# Side-chain swaps in an antibody against a cold-shock domain

A lone tryptophan sits on a strand of the target, a cold-shock domain (CSD) protein, amid aromatic rings and lysines. The binder is an antibody Fv.

Target: MMEGTVKWFNIKKGYGFITGDDGEDYFVHYTAIKDQAFVHDNDRVSFDTAQTERGKQAQNVVPLGD

Starting design: VH: EVQLQQSGPELVKPGASVKMSCKASGYTVTWPSAHWNKQSHGKSLEWIGYILTNNGETGYNHKFKGKATLTVDKSSSTAYMDVRTLTSEDSAVYYCGRINQYGETYWGQGTTLTVSS VL: DVLMTQTPLSLPVSLGDQASISCRSSQTLGSNGGYQLIEWYLQKPGQSPKLLIYKLSNRASGVPDRFSGSGSGTDFTLKISRVEAEDLGVYYCFQSGREQDTFGGGTKLEIK

Folding the sequences together gives this model.
Amino acid sequence: MMEGTVKWFNIKKGYGFITGDDGEDYFVHYTAIKDQAFVHDNDRVSFDTAQTERGKQAQNVVPLGD
Amino acid sequence: EVQLQQSGPELVKPGASVKMSCKASGYTVTWPSAHWNKQSHGKSLEWIGYILTNNGETGYNHKFKGKATLTVDKSSSTAYMDVRTLTSEDSAVYYCGRINQYGETYWGQGTTLTVSS
Amino acid sequence: DVLMTQTPLSLPVSLGDQASISCRSSQTLGSNGGYQLIEWYLQKPGQSPKLLIYKLSNRASGVPDRFSGSGSGTDFTLKISRVEAEDLGVYYCFQSGREQDTFGGGTKLEIK
Repeated sequence: MMEGTVKWFNIKKGYGFITGDDGEDYFVHYTAIKDQAFVHDNDRVSFDTAQTERGKQAQNVVPLGD
Repeated sequence: EVQLQQSGPELVKPGASVKMSCKASGYTVTWPSAHWNKQSHGKSLEWIGYILTNNGETGYNHKFKGKATLTVDKSSSTAYMDVRTLTSEDSAVYYCGRINQYGETYWGQGTTLTVSS
Repeated sequence: DVLMTQTPLSLPVSLGDQASISCRSSQTLGSNGGYQLIEWYLQKPGQSPKLLIYKLSNRASGVPDRFSGSGSGTDFTLKISRVEAEDLGVYYCFQSGREQDTFGGGTKLEIK
């Protein structure tokens, strides 16, 4: 489990990117966000990392609400 | 794999309204947005708007506000578009589109609308 | 609203040629790298548009590696390294980096 910051999320497309605290960018699709919560630019999140043929992805994304 | 089945062609008179549909099927989950695009014969594509299939929130191209209305039926995984007060300028192929978990957009086969007096 | 200007409008080629299609936006595409929401589509006669490139430079599933997308700011390019017969048709660029999504006017790739 890693923490990071939403770099951008486009509501029309249902995806975006999270910059992890490791400095790497992770693709996030809305279906990877728990309880279908929306995220916004600059939100803090926790997430699991995955390596795919299309690159790094975020899974089990949870907004850190504060 | 997402498959999008759009409703069949429509031949209607000016001043009428039409409601067309786009049903998602396959084993993949419902995508967060469904998009609609218009293509008049021999012309470029125009984006009409989107609807979020999980809560019904919409956004429209300014040109289509008041002309097109987007709705969704979550129970049937079907997005709808109503086009009102039809004129010959509304004659076009209308496409729906959905987005997979990688950000790739898939398009339906299109619904041909012909508005003729 | 963002105007997407494609050039050329028509691109005659011989099979095996390299082809390059340009798309320019009338303004920047939002904050936080909004230009990364550039897509390219191919529409063959009688068919729906098919996605080739999304997120500026990612090839969609099943798209050959002879297609590549690039660009930044307001200038975007689709390249085809060796044109094949199946590549003929009309290419559209598309941006979703602002509130209003817009398509380019199209570029017809056709045989000389």

All structures and binding outcomes here are computed, and none is measured. Numbering runs sequentially along each chain. Binder residues carry VH or VL; unlabelled residues are the target's. Each round is compared with the parent sequence, the best design so far.

## Round 1: VH P32L + I99V + Q101E

Problem: What follows from one swap in CDR-H1 and two in CDR-H3?

Solution: The trio is predicted to boost binding and becomes the parent sequence. VH Pro32 lies against Gly14 and Tyr30; leucine reaches Tyr30 and Phe38 and makes a backbone hydrogen bond to Tyr30. VH Val99 still touches Lys13 and Tyr15, and VH Glu101 still touches His29. This round cannot apportion the credit.

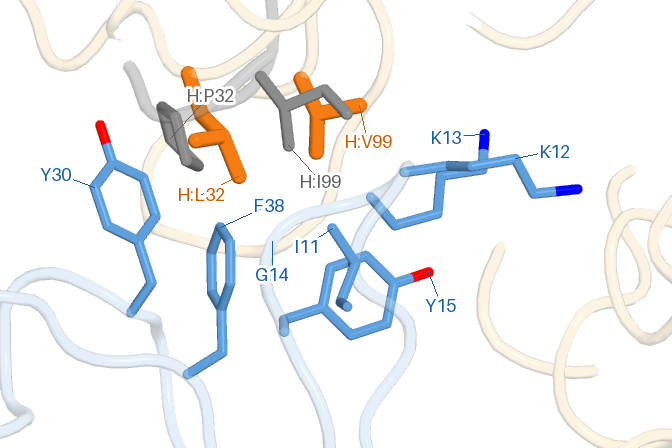
VH P32L + I99V near Lys13, Tyr15, Tyr30 and Phe38, with old side chains gray, new ones orange and target residues blue. Throughout, dashed lines are the polar contacts of just the one model drawn; the discussion ignores those that don't recur across predictions.

## Round 2: VH Y102F + VL S31G + E39V + Y54K

Problem: How does a CDR-H3 swap fare alongside three in VL?

Solution: The predicted effect is negative, so the parent sequence stays. The pose shifts, VH Phe102 leaves Arg54, and VL Val39 cannot keep glutamate's salt bridge to Lys13. VL positions 31 and 54 make little contact before or after. The lost charge pair is a plausible, unisolated cause.

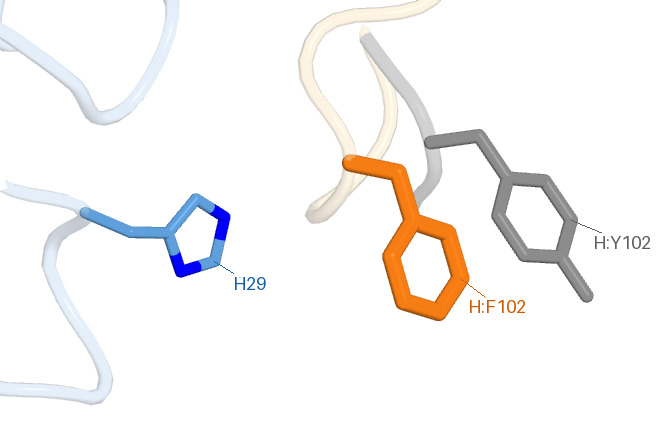
VH Y102F near His29, with the old binder laid onto the new pose.

## Round 3: VL E99D

Problem: What does shortening this CDR-L3 acid do?

Solution: Predicted binding is about the same, and the swap is not kept. Either acid only grazes Lys12.

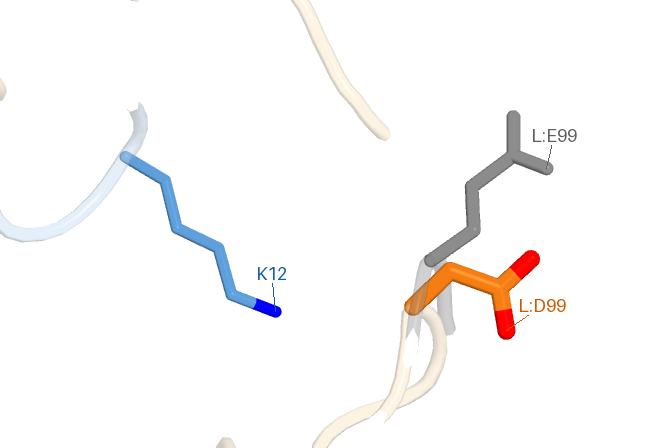
VL E99D beside Lys12.

## Round 4: VH L32P

Problem: What if proline alone returns to CDR-H1?

Solution: The reversal is predicted to diminish binding and is dropped. Proline regains Gly14 but loses Phe38 and the backbone hydrogen bond to Tyr30, while VH Thr30 leaves Thr31. Leucine probably suits this aromatic patch through its reach and, unlike proline, its free backbone NH.

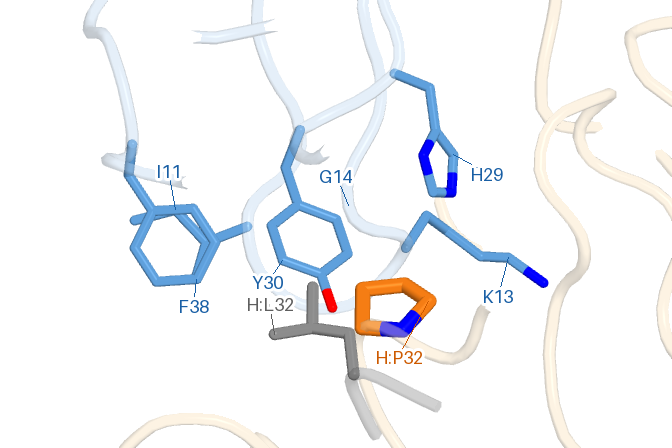
VH L32P among Gly14, Tyr30 and Phe38.

## Round 5: VH T53L + Y102F + VL G33E + D101S

Problem: What comes of editing CDR-H2, H3, L1 and L3 together?

Solution: The predicted effect is positive, giving a new parent sequence. VH position 53, formerly without a steady partner, gains a backbone hydrogen bond to Tyr30. VL Glu33 forms a salt bridge with Lys7, where glycine only brushed Trp8. VL Ser101 trades a salt bridge to Lys12 for a hydrogen bond, and VH Phe102 rests on Arg54 as tyrosine did.

Elsewhere, VH Leu32 adds Tyr15 and His29, and VH Ser33 bonds to the Lys13 backbone. No single swap can claim the gain.

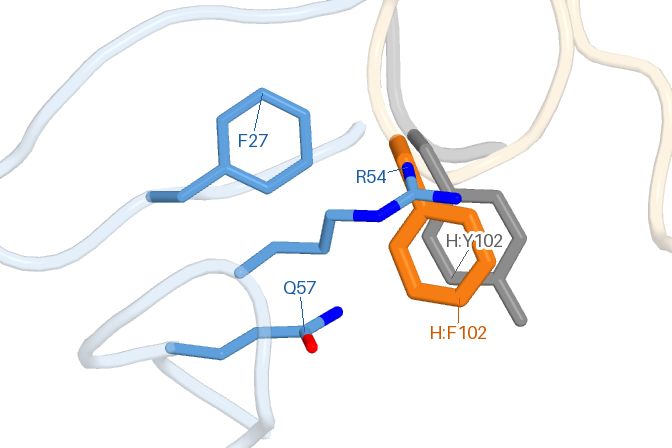
VH Y102F near Phe27, Arg54 and Gln57.

## Round 6: VH H35W + N54F + VL G34L

Problem: How do bulkier residues fare in CDR-H1, H2 and L1?

Solution: They are predicted to diminish binding sharply and are discarded. In the parent sequence, VH His35 hydrogen-bonds to the Lys12 backbone, VH Asn54 to Tyr30 and Gln36, and VL Gly34 skims Trp8. The variant cannot be placed reliably, so crowding is only a guess.

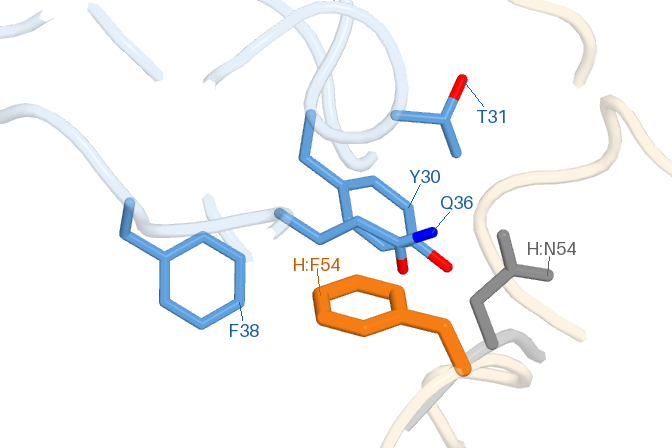
VH N54F near Tyr30 and Gln36, with the variant laid onto the earlier design's pose.

## Round 7: VH S33T + H35F + N54E + N55G

Problem: What happens with two swaps each in CDR-H1 and H2?

Solution: The predicted effect is strongly negative, and none is kept. VH Thr33 holds the Lys12 backbone but releases that of Lys13. VH Phe35, lacking histidine's polar nitrogens, loses Lys12. VH Glu54 touches Tyr30 and Gln36 without asparagine's hydrogen bonds, and VH Gly55 gives up faint contacts. Together, the lost hydrogen bonds probably matter.

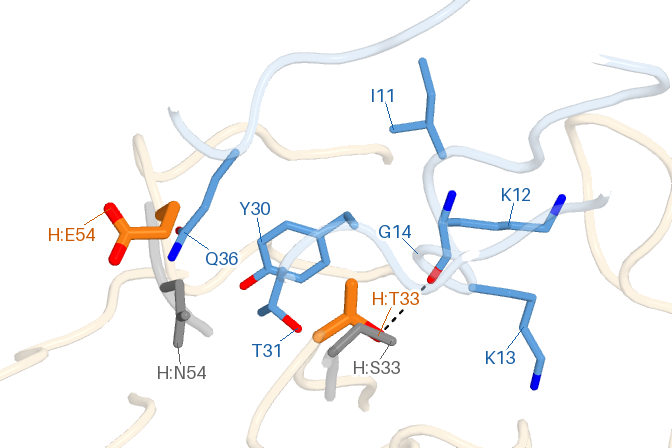
VH N54E + S33T near Lys12, Lys13, Tyr30 and Gln36.

## Round 8: VH L52F + N55Q + F102Q

Problem: What results from enlarging two CDR-H2 residues and making one in CDR-H3 polar?

Solution: The set is predicted to diminish binding greatly, leaving the parent sequence in place. Beforehand, VH Leu52 sits against Tyr30 and Phe38, VH Asn55 brushes that patch, and VH Phe102 meets Arg54. No dependable pose emerges afterwards, so contacts cannot identify the cause.

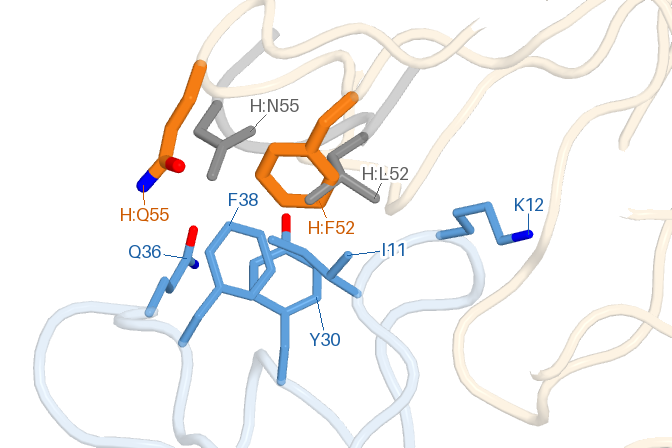
VH L52F + N55Q near Tyr30, Gln36 and Phe38.

## Round 9: VL S96D

Problem: How does an added acid in CDR-L3 fare?

Solution: Its predicted effect is negative, and serine stays. Aspartate gains salt bridges to Lys12 and Lys13 and keeps the backbone hydrogen bond to Asn10, but loses the one to Lys12. VL Glu33 also ends up near the like-charged Asp25. That repulsion and the cost of stripping water from an acid may outweigh the new pairs.

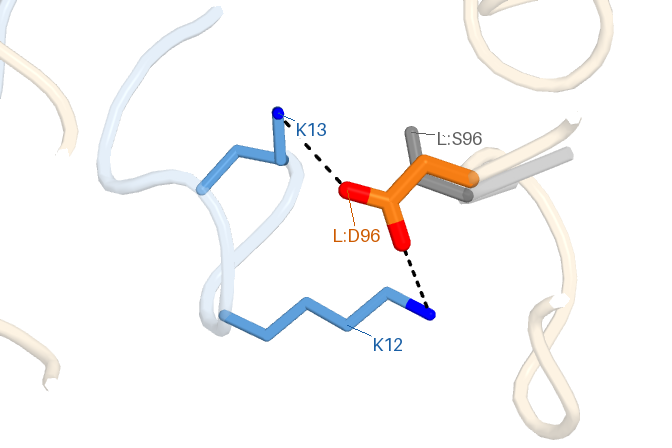
VL S96D beside Lys12 and Lys13.

## Round 10: VL E99D

Problem: What does this CDR-L3 swap do in the current parent sequence?

Solution: The predicted effect is neutral, so glutamate remains. Both side chains again sit at the fringe of Lys12, where length seems to matter little.

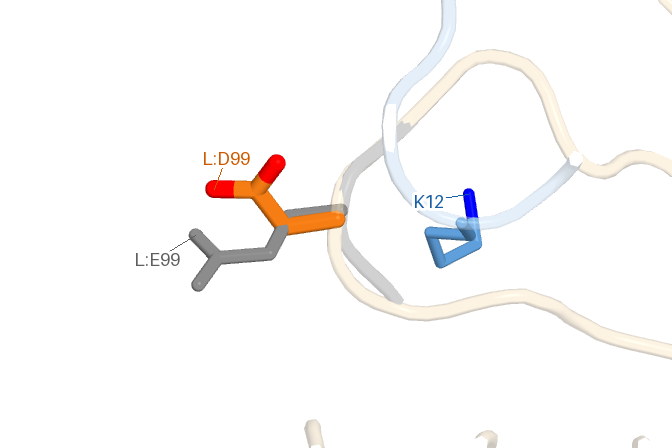
VL E99D next to Lys12.

## Round 11: VH V99D

Problem: What if an acid replaces this CDR-H3 valine?

Solution: Aspartate is predicted to diminish binding and is not adopted. It trades valine's packing against Tyr15 for a salt bridge to Lys13. VH Leu32 also loses Tyr15, VH Ser33 loses the Lys13 backbone, and VH Trp47 leaves Lys12. Nonpolar cover for the ring appears worth more than the charge pair.

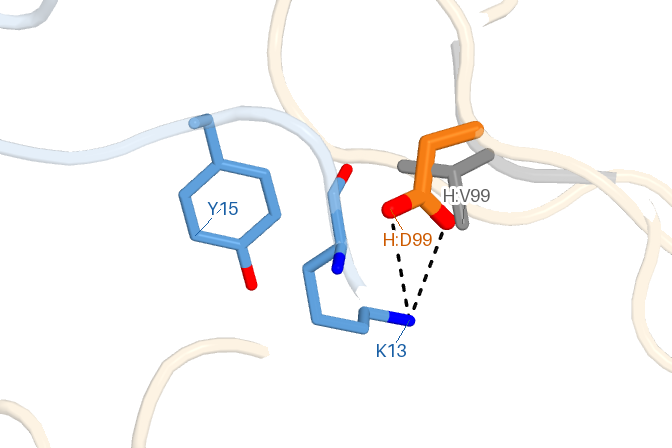
VH V99D near Lys13 and Tyr15.

## Round 12: VH L32V + VL Y35K + S101D

Problem: How does a shorter CDR-H1 residue combine with new charges in CDR-L1 and L3?

Solution: The predicted effect is heavily negative, and the parent sequence stands. VH Val32 touches Gly14 but loses Tyr15 and the hydrogen bond to Tyr30, from which VH Leu52 and Leu53 also disengage. VL Lys35 meets Trp8 and turns a hydrogen bond to Asp41 into a salt bridge; VL Asp101 does likewise at Lys12. These gains apparently fail to offset the losses.

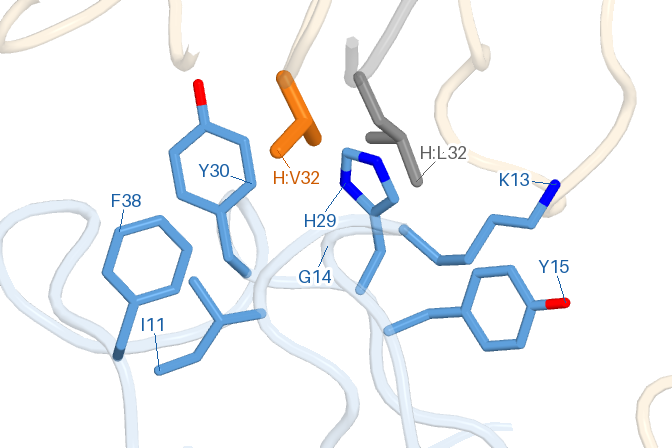
VH L32V among Gly14, Tyr15, His29 and Tyr30.

## Round 13: VH L32P + E101Q + VL N32P

Problem: What do prolines in CDR-H1 and L1 do alongside a CDR-H3 amide?

Solution: Together they are predicted to diminish binding steeply and are set aside. VH Pro32 retains only packing against Tyr30, and VL Pro32 forfeits asparagine's hydrogen bond to the Lys7 backbone. VH Gln101 meets His29 more fully than glutamate. Round 4 implicates VH Pro32, though the others may contribute.

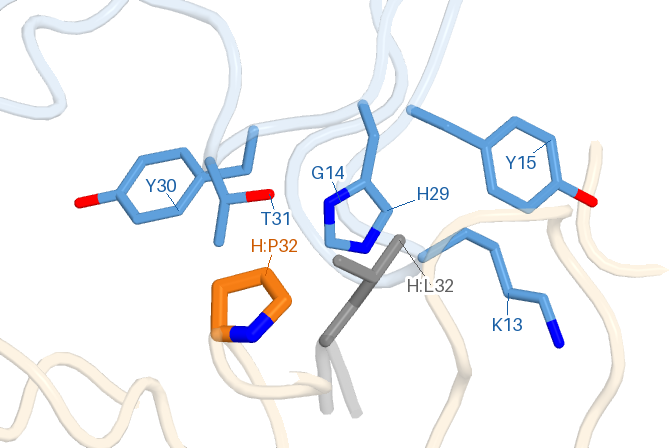
VH L32P near Tyr15, His29 and Tyr30.

## Round 14: VH L32F + G103N + E104R

Problem: What follows from a CDR-H1 ring and two larger CDR-H3 residues?

Solution: The predicted effect is severely negative, so nothing carries forward. The pose moves, and VH Phe32 lies against Ile11, Lys13, Gly14 and Tyr30, losing Tyr15, His29 and the Tyr30 hydrogen bond. VH Asn103 presses on Tyr15, which glycine only skimmed. VH Arg104 loses the salt bridge to Arg54 and may repel it. Blame cannot be divided.

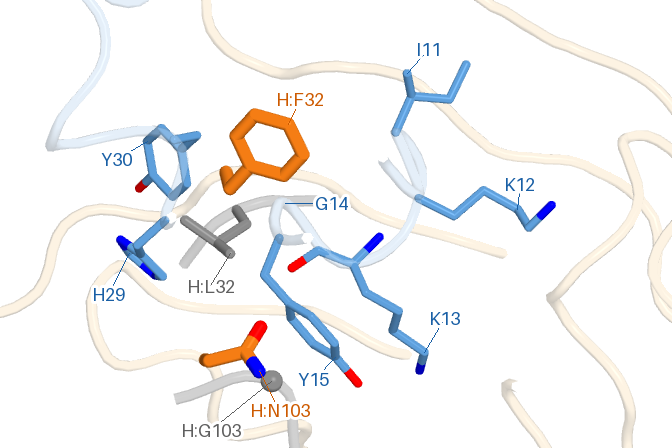
VH L32F + G103N near Gly14, Tyr15 and Tyr30, with the old binder laid onto the new pose.

## Round 15: VL K55L

Problem: What does replacing this CDR-L2 lysine with leucine do?

Solution: Leucine is predicted to boost binding and is kept. It retains lysine's contacts with Tyr15 and Phe17 and adds Trp8. VL Tyr35 settles against Lys7, Trp8 and Phe17, although VL Glu33 loses its salt bridge to Lys7. A branched hydrocarbon probably covers these rings without the cost of burying a charge.

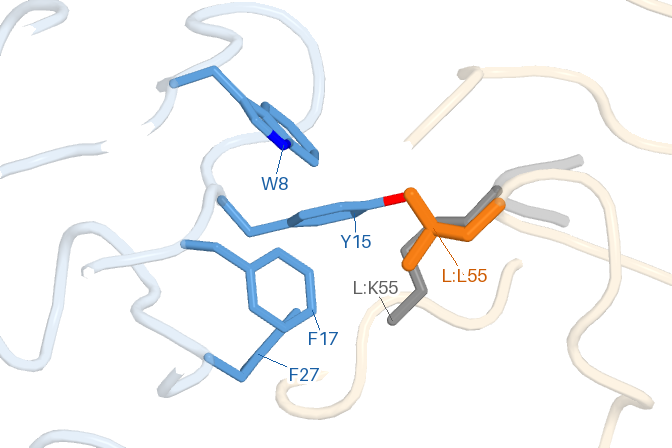
VL K55L among Trp8, Tyr15, Phe17 and Phe27.

## What the target wants

The best design combines rounds 1, 5 and 15. Its predicted binding is far better than the start's, with moderate confidence in the modelled interface.

Final design: VH: EVQLQQSGPELVKPGASVKMSCKASGYTVTWLSAHWNKQSHGKSLEWIGYILLNNGETGYNHKFKGKATLTVDKSSSTAYMDVRTLTSEDSAVYYCGRVNEFGETYWGQGTTLTVSS VL: DVLMTQTPLSLPVSLGDQASISCRSSQTLGSNEGYQLIEWYLQKPGQSPKLLIYLLSNRASGVPDRFSGSGSGTDFTLKISRVEAEDLGVYYCFQSGREQSTFGGGTKLEIK

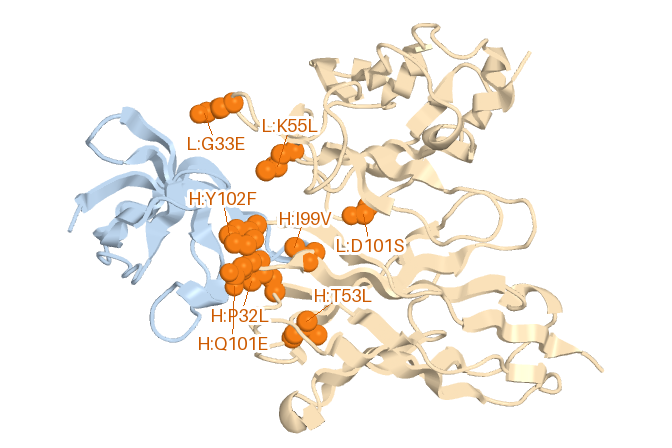
The whole final complex, target pale blue and binder pale orange, with side chains that differ from the start as orange spheres.

The predictions favor aliphatic side chains against the target's rings: VH Leu32 on Tyr15, His29 and Tyr30, VH Val99 on Tyr15, and VL Leu55 on Trp8, Tyr15 and Phe17. Single swaps support all three.

Combined swaps suggest, less firmly, keeping VH Leu52 by Tyr30 and Phe38, and polar hydrogen-bond partners at VH Ser33 and His35 for the backbone around Lys12, and at VH Asn54 for Tyr30 and Gln36. The same goes for the acids VL Glu39 and VH Glu104, which pair with Lys13 and Arg54.

The predictions argue against proline at VH position 32, aspartate at VH 99 or VL 96, and, tentatively, bulky rings at VH 32, 35, 52 and 54. Despite the site's many lysines, they favor close packing and intact backbone hydrogen bonds over extra salt bridges.